Variants of a minibinder against a Campylobacterales pentapeptide repeat protein

The starting design was a 67-residue minibinder that laid its second and third helices against the C-terminal end of its target, a pentapeptide repeat-containing protein from Campylobacterales. All structures and binding outcomes described here were computed, not measured.

Target sequence: MFKTNDYWEEEFTEYKDKYLDAIYFDNCTFIKCDFSKTVFDNCKFTECTFINCDLSLAKLKSCTFNDVNFENSKLLGISWSSCVEPFDVKFDTCNISQNSFHLLDLRKMKFIDSLISDTGFEECNLESAVFHNCSLDQSVFISNNMKKANFETSRNYLIDPKSNDLQKAQFSLPEALSFLSLLPIKLK

Starting design: MTIKEMAESALEKVKSMPAAEAILELISQMIDMAGKAASNPGNPEDAGWEDDAQLVAFRLFEILENQ

The predicted pose of the binder on its target:
């Protein structure tokens, strides 16, 4: 399907390629594409949008995501850790469950109206990141900078304040009561 | 500021707050206390901080029971 290594201002609808090698996409839109189990090897996405796409179990090798939006998309079981900086992604109405974020700069990142179950954030910079109306069921946060992170409209999180820096992070009731199980206090 | 002083300040501050605000303030302070203890383990000024956290929790539970 993709015949060259450089695309700009194009729209790709219902593509199903399973191996993309060293392709640069600039200001491109992907609609209803099936990239499930696709290998992205040294691909660069700049100012791109994925709409109604399936990237579940895709393998990312040395990819760059700079100003990329995923909308109404399924992205189960993805590791973002091998991505090249800068890493600038927004998820809107996505399922990013069973994802892994490790050693990434996620400052001010936006997760919007998304399902984030069984997902790991480890050694990330999440300062001022926004989780708006997200479900974080069974997600794990380990050794992150989460200063000023916003969870006011999100639910089902369990974030250990002993291993994550939550200074000035924002929460709401009743969800913030989850912290009581992680503190050295007696619950009766 | 010691963890004990953080607890005392929080308990005084919430006396003038509506219940929902007080609950969030007490939870936020316990989070900050736990973070400080973890960042400086063995600091003698904060020894026994778990007892201070329990005092804050007692107040929190009182507020919750009255709702």

On binder helix 2, Ile23, Leu24, Ile27, Met30 and Ile31 covered a hydrophobic target surface that included Pro161, Leu173, Phe179 and Leu183, while Ala38 met target Lys162. On helix 3, Trp49, Glu50, Gln54, Ala57 and Phe61 followed the target loop from Pro184 to Leu187, and Leu60 rested on target Leu180. Throughout, residues numbered above 67 belong to the target.

In round 1, with Gln54→Leu, the predicted affinity for the target fell. The glutamine had lain against Ile185 and Lys186 and hydrogen-bonded to the Lys186 backbone. Leucine cannot make that bond, which may explain why the variant could not be placed reliably. The starting design was retained.

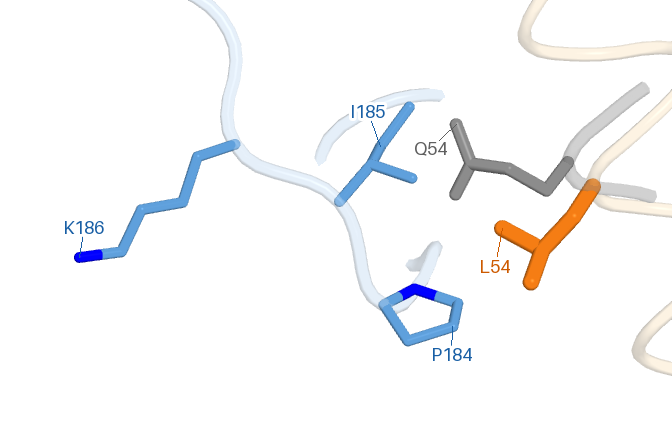
Gln54→Leu beside target Pro184, Ile185 and Lys186, with the old side chain in gray, the new one in orange and target residues in blue. Dashes in these pictures mark polar contacts in a single prediction; a bond that most other predictions lack is treated as absent in the text.

In round 2, due to Phe58→Asp, the modelled interaction was greatly reinforced. The phenylalanine on helix 3 had no steady partner, whereas the aspartate grazed target Lys188, which also gained contact with binder Phe61. A carboxylate probably suited the nearby positive charge better than an unused aromatic ring. This variant became the best design so far.

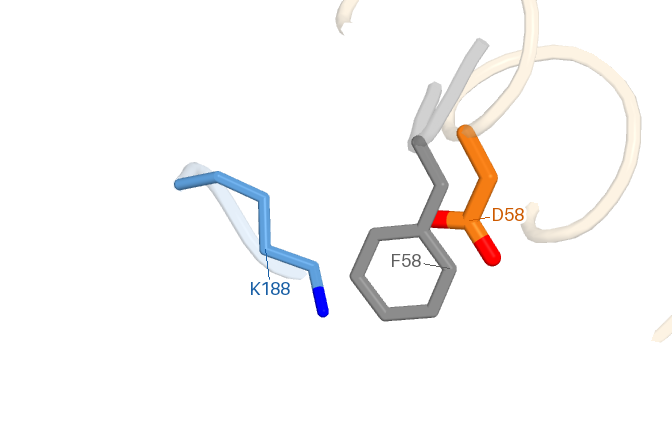
Phe58→Asp beside target Lys188.

Round 3 gave reason to expect that Leu24→Val with Gln54→Met made binding much weaker. Leu24 had rested on Ser172 and Leu173, and no dependable bound arrangement emerged for the variant. Valine has less reach and methionine lacks the glutamine's hydrogen-bonding amide, so either could have contributed. Neither was kept.

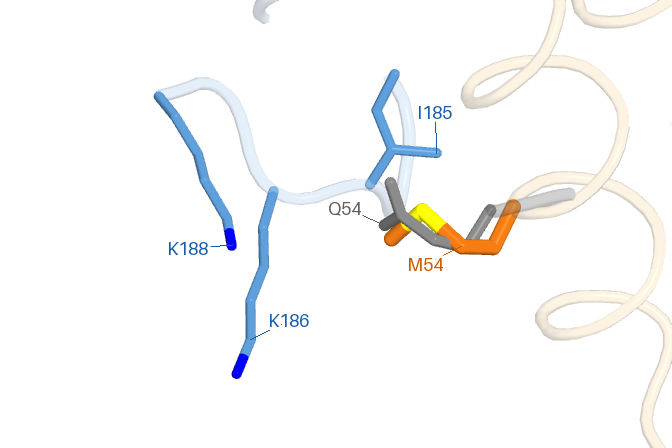
Gln54→Met beside target Ile185, Lys186 and Lys188.

In round 4, the binder bearing Leu24→Asp and Ala53→Tyr was predicted to fall far short of the best design so far, and its placement was uncertain. Aspartate put a charge where leucine had met hydrophobic Leu173, while tyrosine added a large ring where alanine had only brushed Ile185. Their effects could not be separated, and both were dropped.

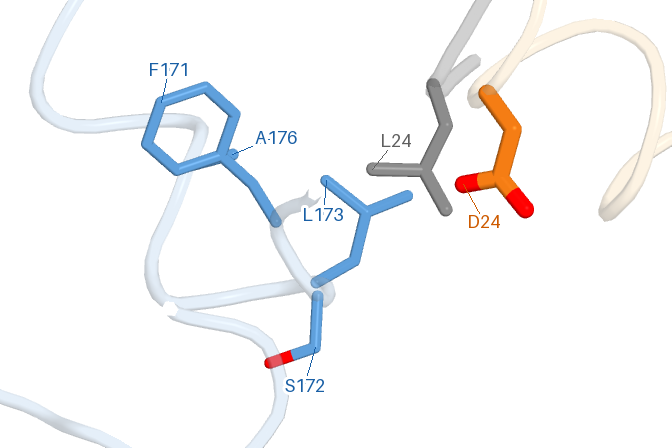
Leu24→Asp beside target Phe171, Ser172, Leu173 and Ala176.

In round 5, with Ala57→Pro, the computed affinity fell sharply. The alanine had sat against Ile185, and the variant found no convincing position on the target. Proline lacks the backbone hydrogen that a helix uses for bonding and may have distorted helix 3. Alanine stayed.

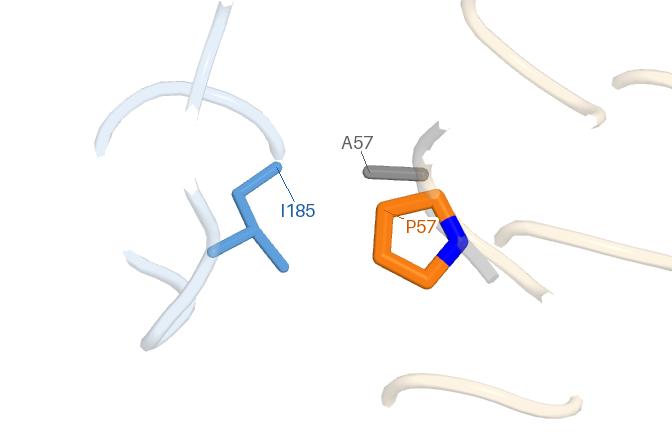
Ala57→Pro beside target Ile185.

In round 6, due to Ile31→Trp and Ala34→Glu, the predicted interaction was severely undermined. Ile31 had nestled among Pro161, Leu166 and Phe179, while Ala34 skimmed Pro161, Lys162 and Leu183. A bulky ring, a charge near this largely nonpolar patch, or both may have prevented a well-defined complex. The pair was discarded.

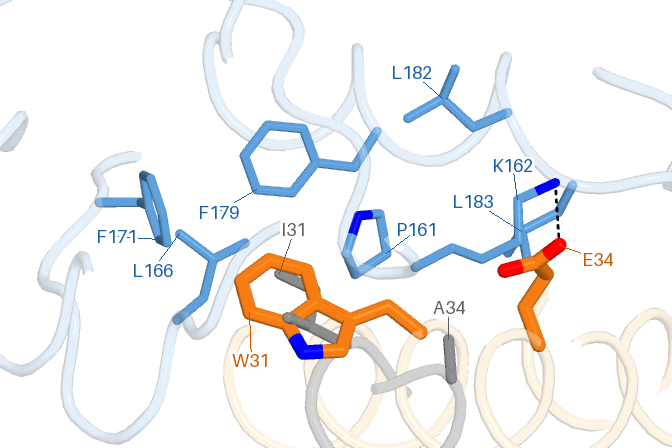
Ile31→Trp and Ala34→Glu among target residues including Pro161, Lys162, Leu166, Phe179 and Leu183.

Round 7 gave reason to expect that Ala57→Val made binding much weaker. The variant could not be docked with confidence and was set aside. Valine branches close to the backbone, so it may have crowded Ile185 where alanine had fitted, and it also favors helices less.

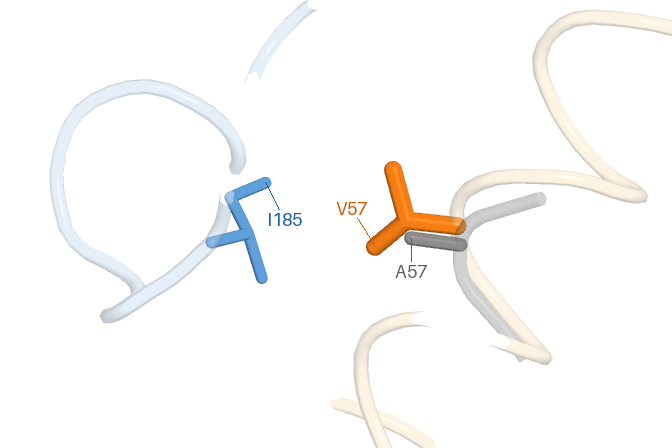
Ala57→Val beside target Ile185.

In round 8, the binder bearing Leu24→Tyr was predicted to underperform the best design so far by a wide margin. Tyrosine traded the leucine's contacts with Ser172 and Leu173 for contact with Phe171 and a hydrogen bond to its backbone. Binder Asp32 gained contact with Gln167 and a bond to the Lys168 backbone, but binder Ile27 lost Phe179. The larger ring may have shifted helix 2, costing hydrophobic packing that the new bonds did not repay. Leucine was retained.

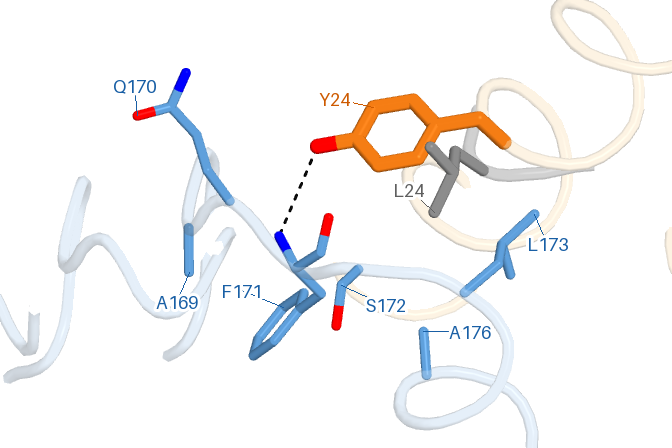
Leu24→Tyr among target residues including Phe171, Ser172, Leu173 and Ala176.

In round 9, with Asp32→Asn, the predicted affinity stayed about where it was. The aspartate had made only glancing contact with Leu166, Gln167 and Lys168, and the asparagine just reached Gln167, while binder Met30 lost Ile185. The charge at this peripheral site seemed to matter little, and the change was not adopted.

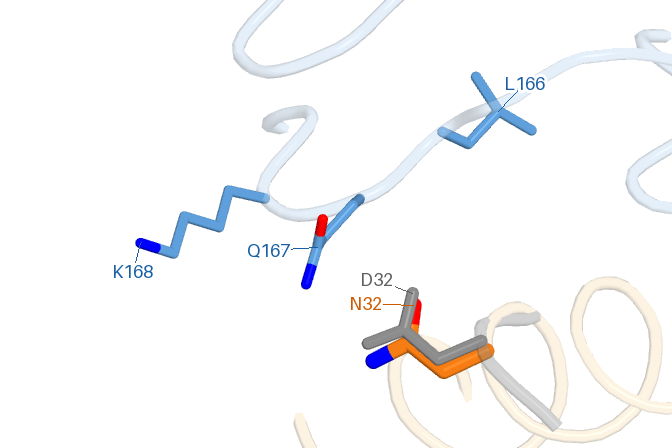
Asp32→Asn beside target Leu166, Gln167 and Lys168.

In round 10, Ala53→Leu left the modelled interaction essentially undisturbed. Leucine settled against Pro184 and Ile185, binder Met30 gained Leu180 and binder Leu64 gained Leu177, while Glu50 lost Pro184. There appeared to be room for a larger side chain, but the added contact brought no clear advantage and alanine was kept.

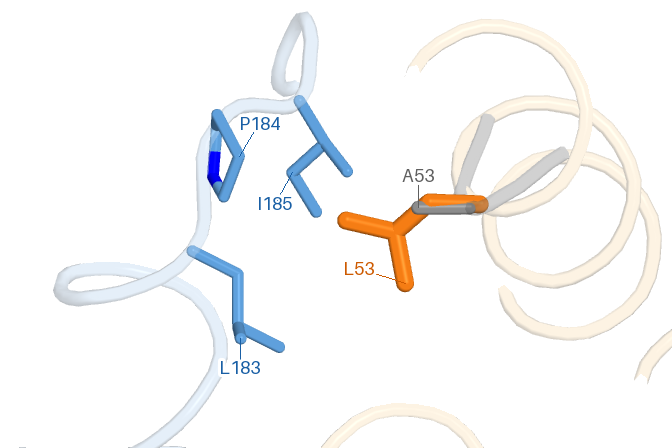
Ala53→Leu beside target Leu183, Pro184 and Ile185.

Round 11 gave reason to expect that Ala57→Leu made binding much weaker. No reliable complex was obtained, and the change was rejected. Because leucine forms helices readily, this result, alongside those for proline and valine, suggested that the space against Ile185 admitted little more than a methyl group.

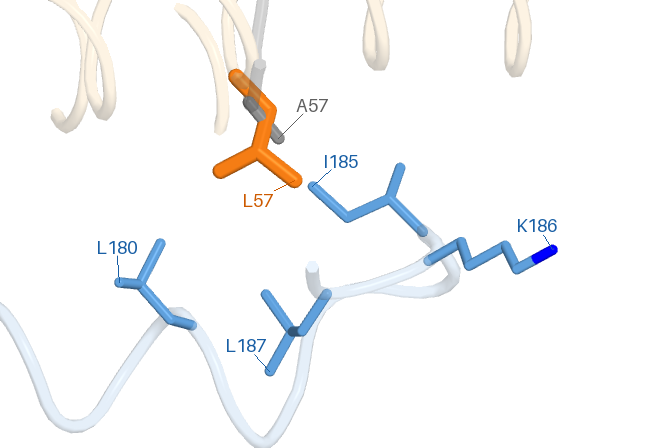
Ala57→Leu beside target Leu180, Ile185, Lys186 and Leu187.

In round 12, the binder bearing Glu50→Ser was predicted to perform much like the best design so far. Serine kept the glutamate's contact with Pro184, although binder Met30 lost Ile185. Touching the proline apparently required neither length nor charge. Glutamate remained.

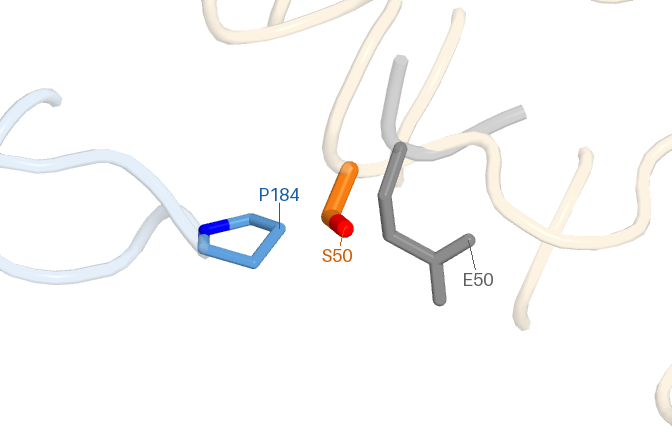
Glu50→Ser beside target Pro184.

In round 13, with Ala20→Met, the computed affinity was about unchanged. Methionine on helix 2 lay against Leu173, which alanine had scarcely reached. The contacts did not explain why this fuller packing brought no gain, and the change was not carried forward.

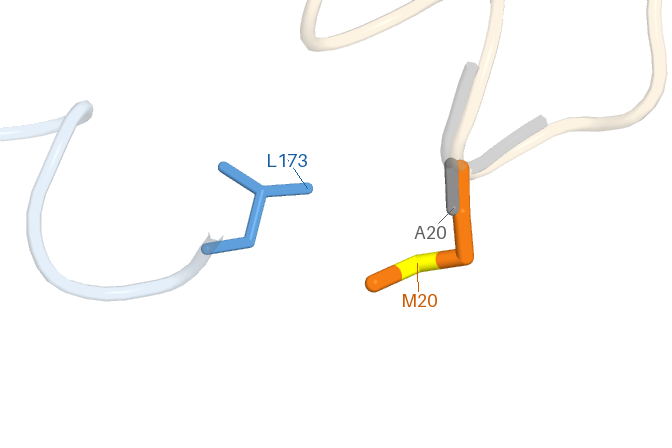
Ala20→Met beside target Leu173.

In round 14, due to Ser39→Arg, the predicted interaction was reinforced. The serine on helix 2 had no consistent target contact, whereas the long, positively charged arginine formed a salt bridge with Asp165. That pairing plausibly accounted for the gain, even though binder Met30 lost Ile185. This variant, which also carried Asp58, became the best design so far.

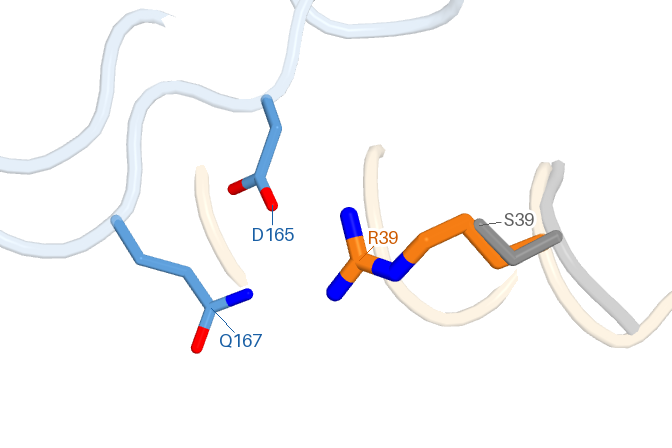
Ser39→Arg beside target Asp165 and Gln167.

Round 15 gave reason to expect that Arg39→Ser with Gln54→Phe made binding much weaker. The pair removed the side chains responsible for the Asp165 salt bridge and the Lys186 backbone bond, and the binder's position became uncertain. Earlier single changes suggested that both losses mattered. Arginine and glutamine were retained.

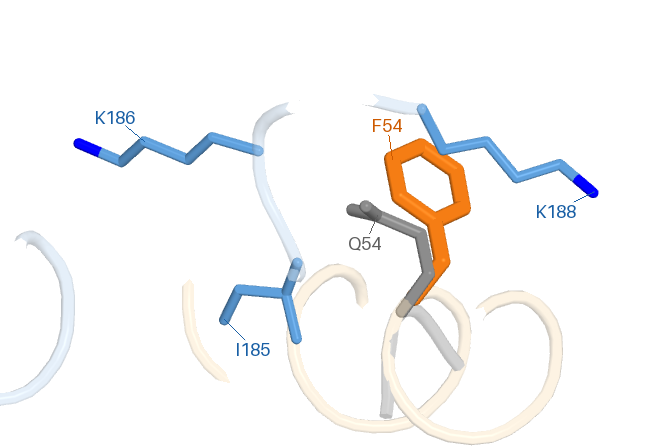
Gln54→Phe beside target Ile185, Lys186 and Lys188.

In round 16, the binder bearing Ile23→Ala and Ile31→Leu was predicted to outperform the best design so far. Alanine kept only a trace of the isoleucine's contact with Leu173. Ile31 had by then been touching Pro161, Leu166, Phe171 and Phe179, and leucine preserved all but Leu166. Helix 2 may have seated more comfortably, but the contacts did not explain the gain, and neither change could be credited alone. Both were kept.

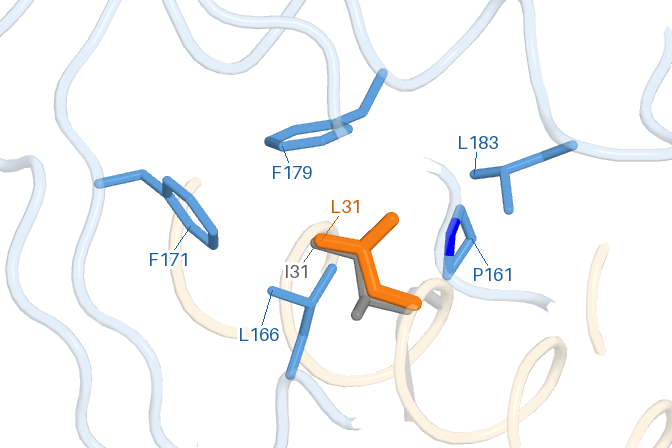
Ile31→Leu among target Pro161, Leu166, Phe171, Phe179 and Leu183.

The best design overall combined Ile23→Ala, Ile31→Leu, Ser39→Arg and Phe58→Asp, and was predicted to bind far better than the starting design. In its confidently modelled interface, Asp58 formed a salt bridge with Lys188, although the bridge from Arg39 to Asp165 was not among the steady contacts.

Final design: MTIKEMAESALEKVKSMPAAEAALELISQMLDMAGKAARNPGNPEDAGWEDDAQLVADRLFEILENQ

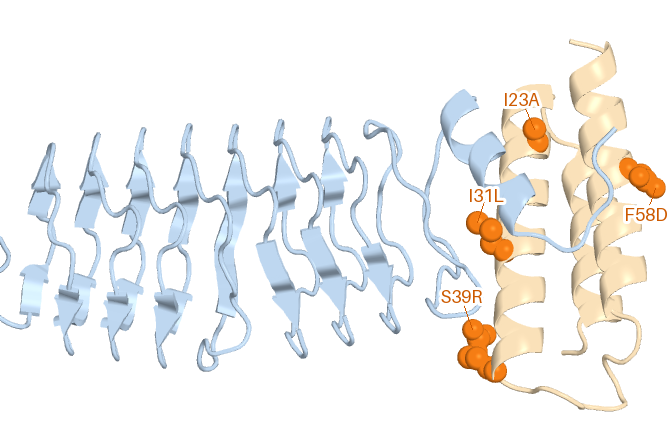
The whole final complex, with the target in pale blue, the binder in pale orange and side chains that differ from the start as orange spheres.

The predictions favored a binder that covered the target's hydrophobic surface with medium-sized nonpolar side chains, namely Leu24, Ile27, Met30, Leu31 and Leu60. Along the target's terminal loop, the best design kept Trp49 on Pro184 and Phe61 on Leu187, and the predictions favored glutamine at 54 for the Lys186 backbone and alanine at 57 against Ile185. They also rewarded complementary charges at the edges, with aspartate at 58 and, less securely, arginine at 39, while single changes at 20, 32, 50 and 53 made little difference. They argued against enlarging position 57, making 54 hydrophobic or placing tyrosine at 24 and, from paired changes only, cautioned against valine or aspartate at 24 and tryptophan at 31 with glutamate at 34.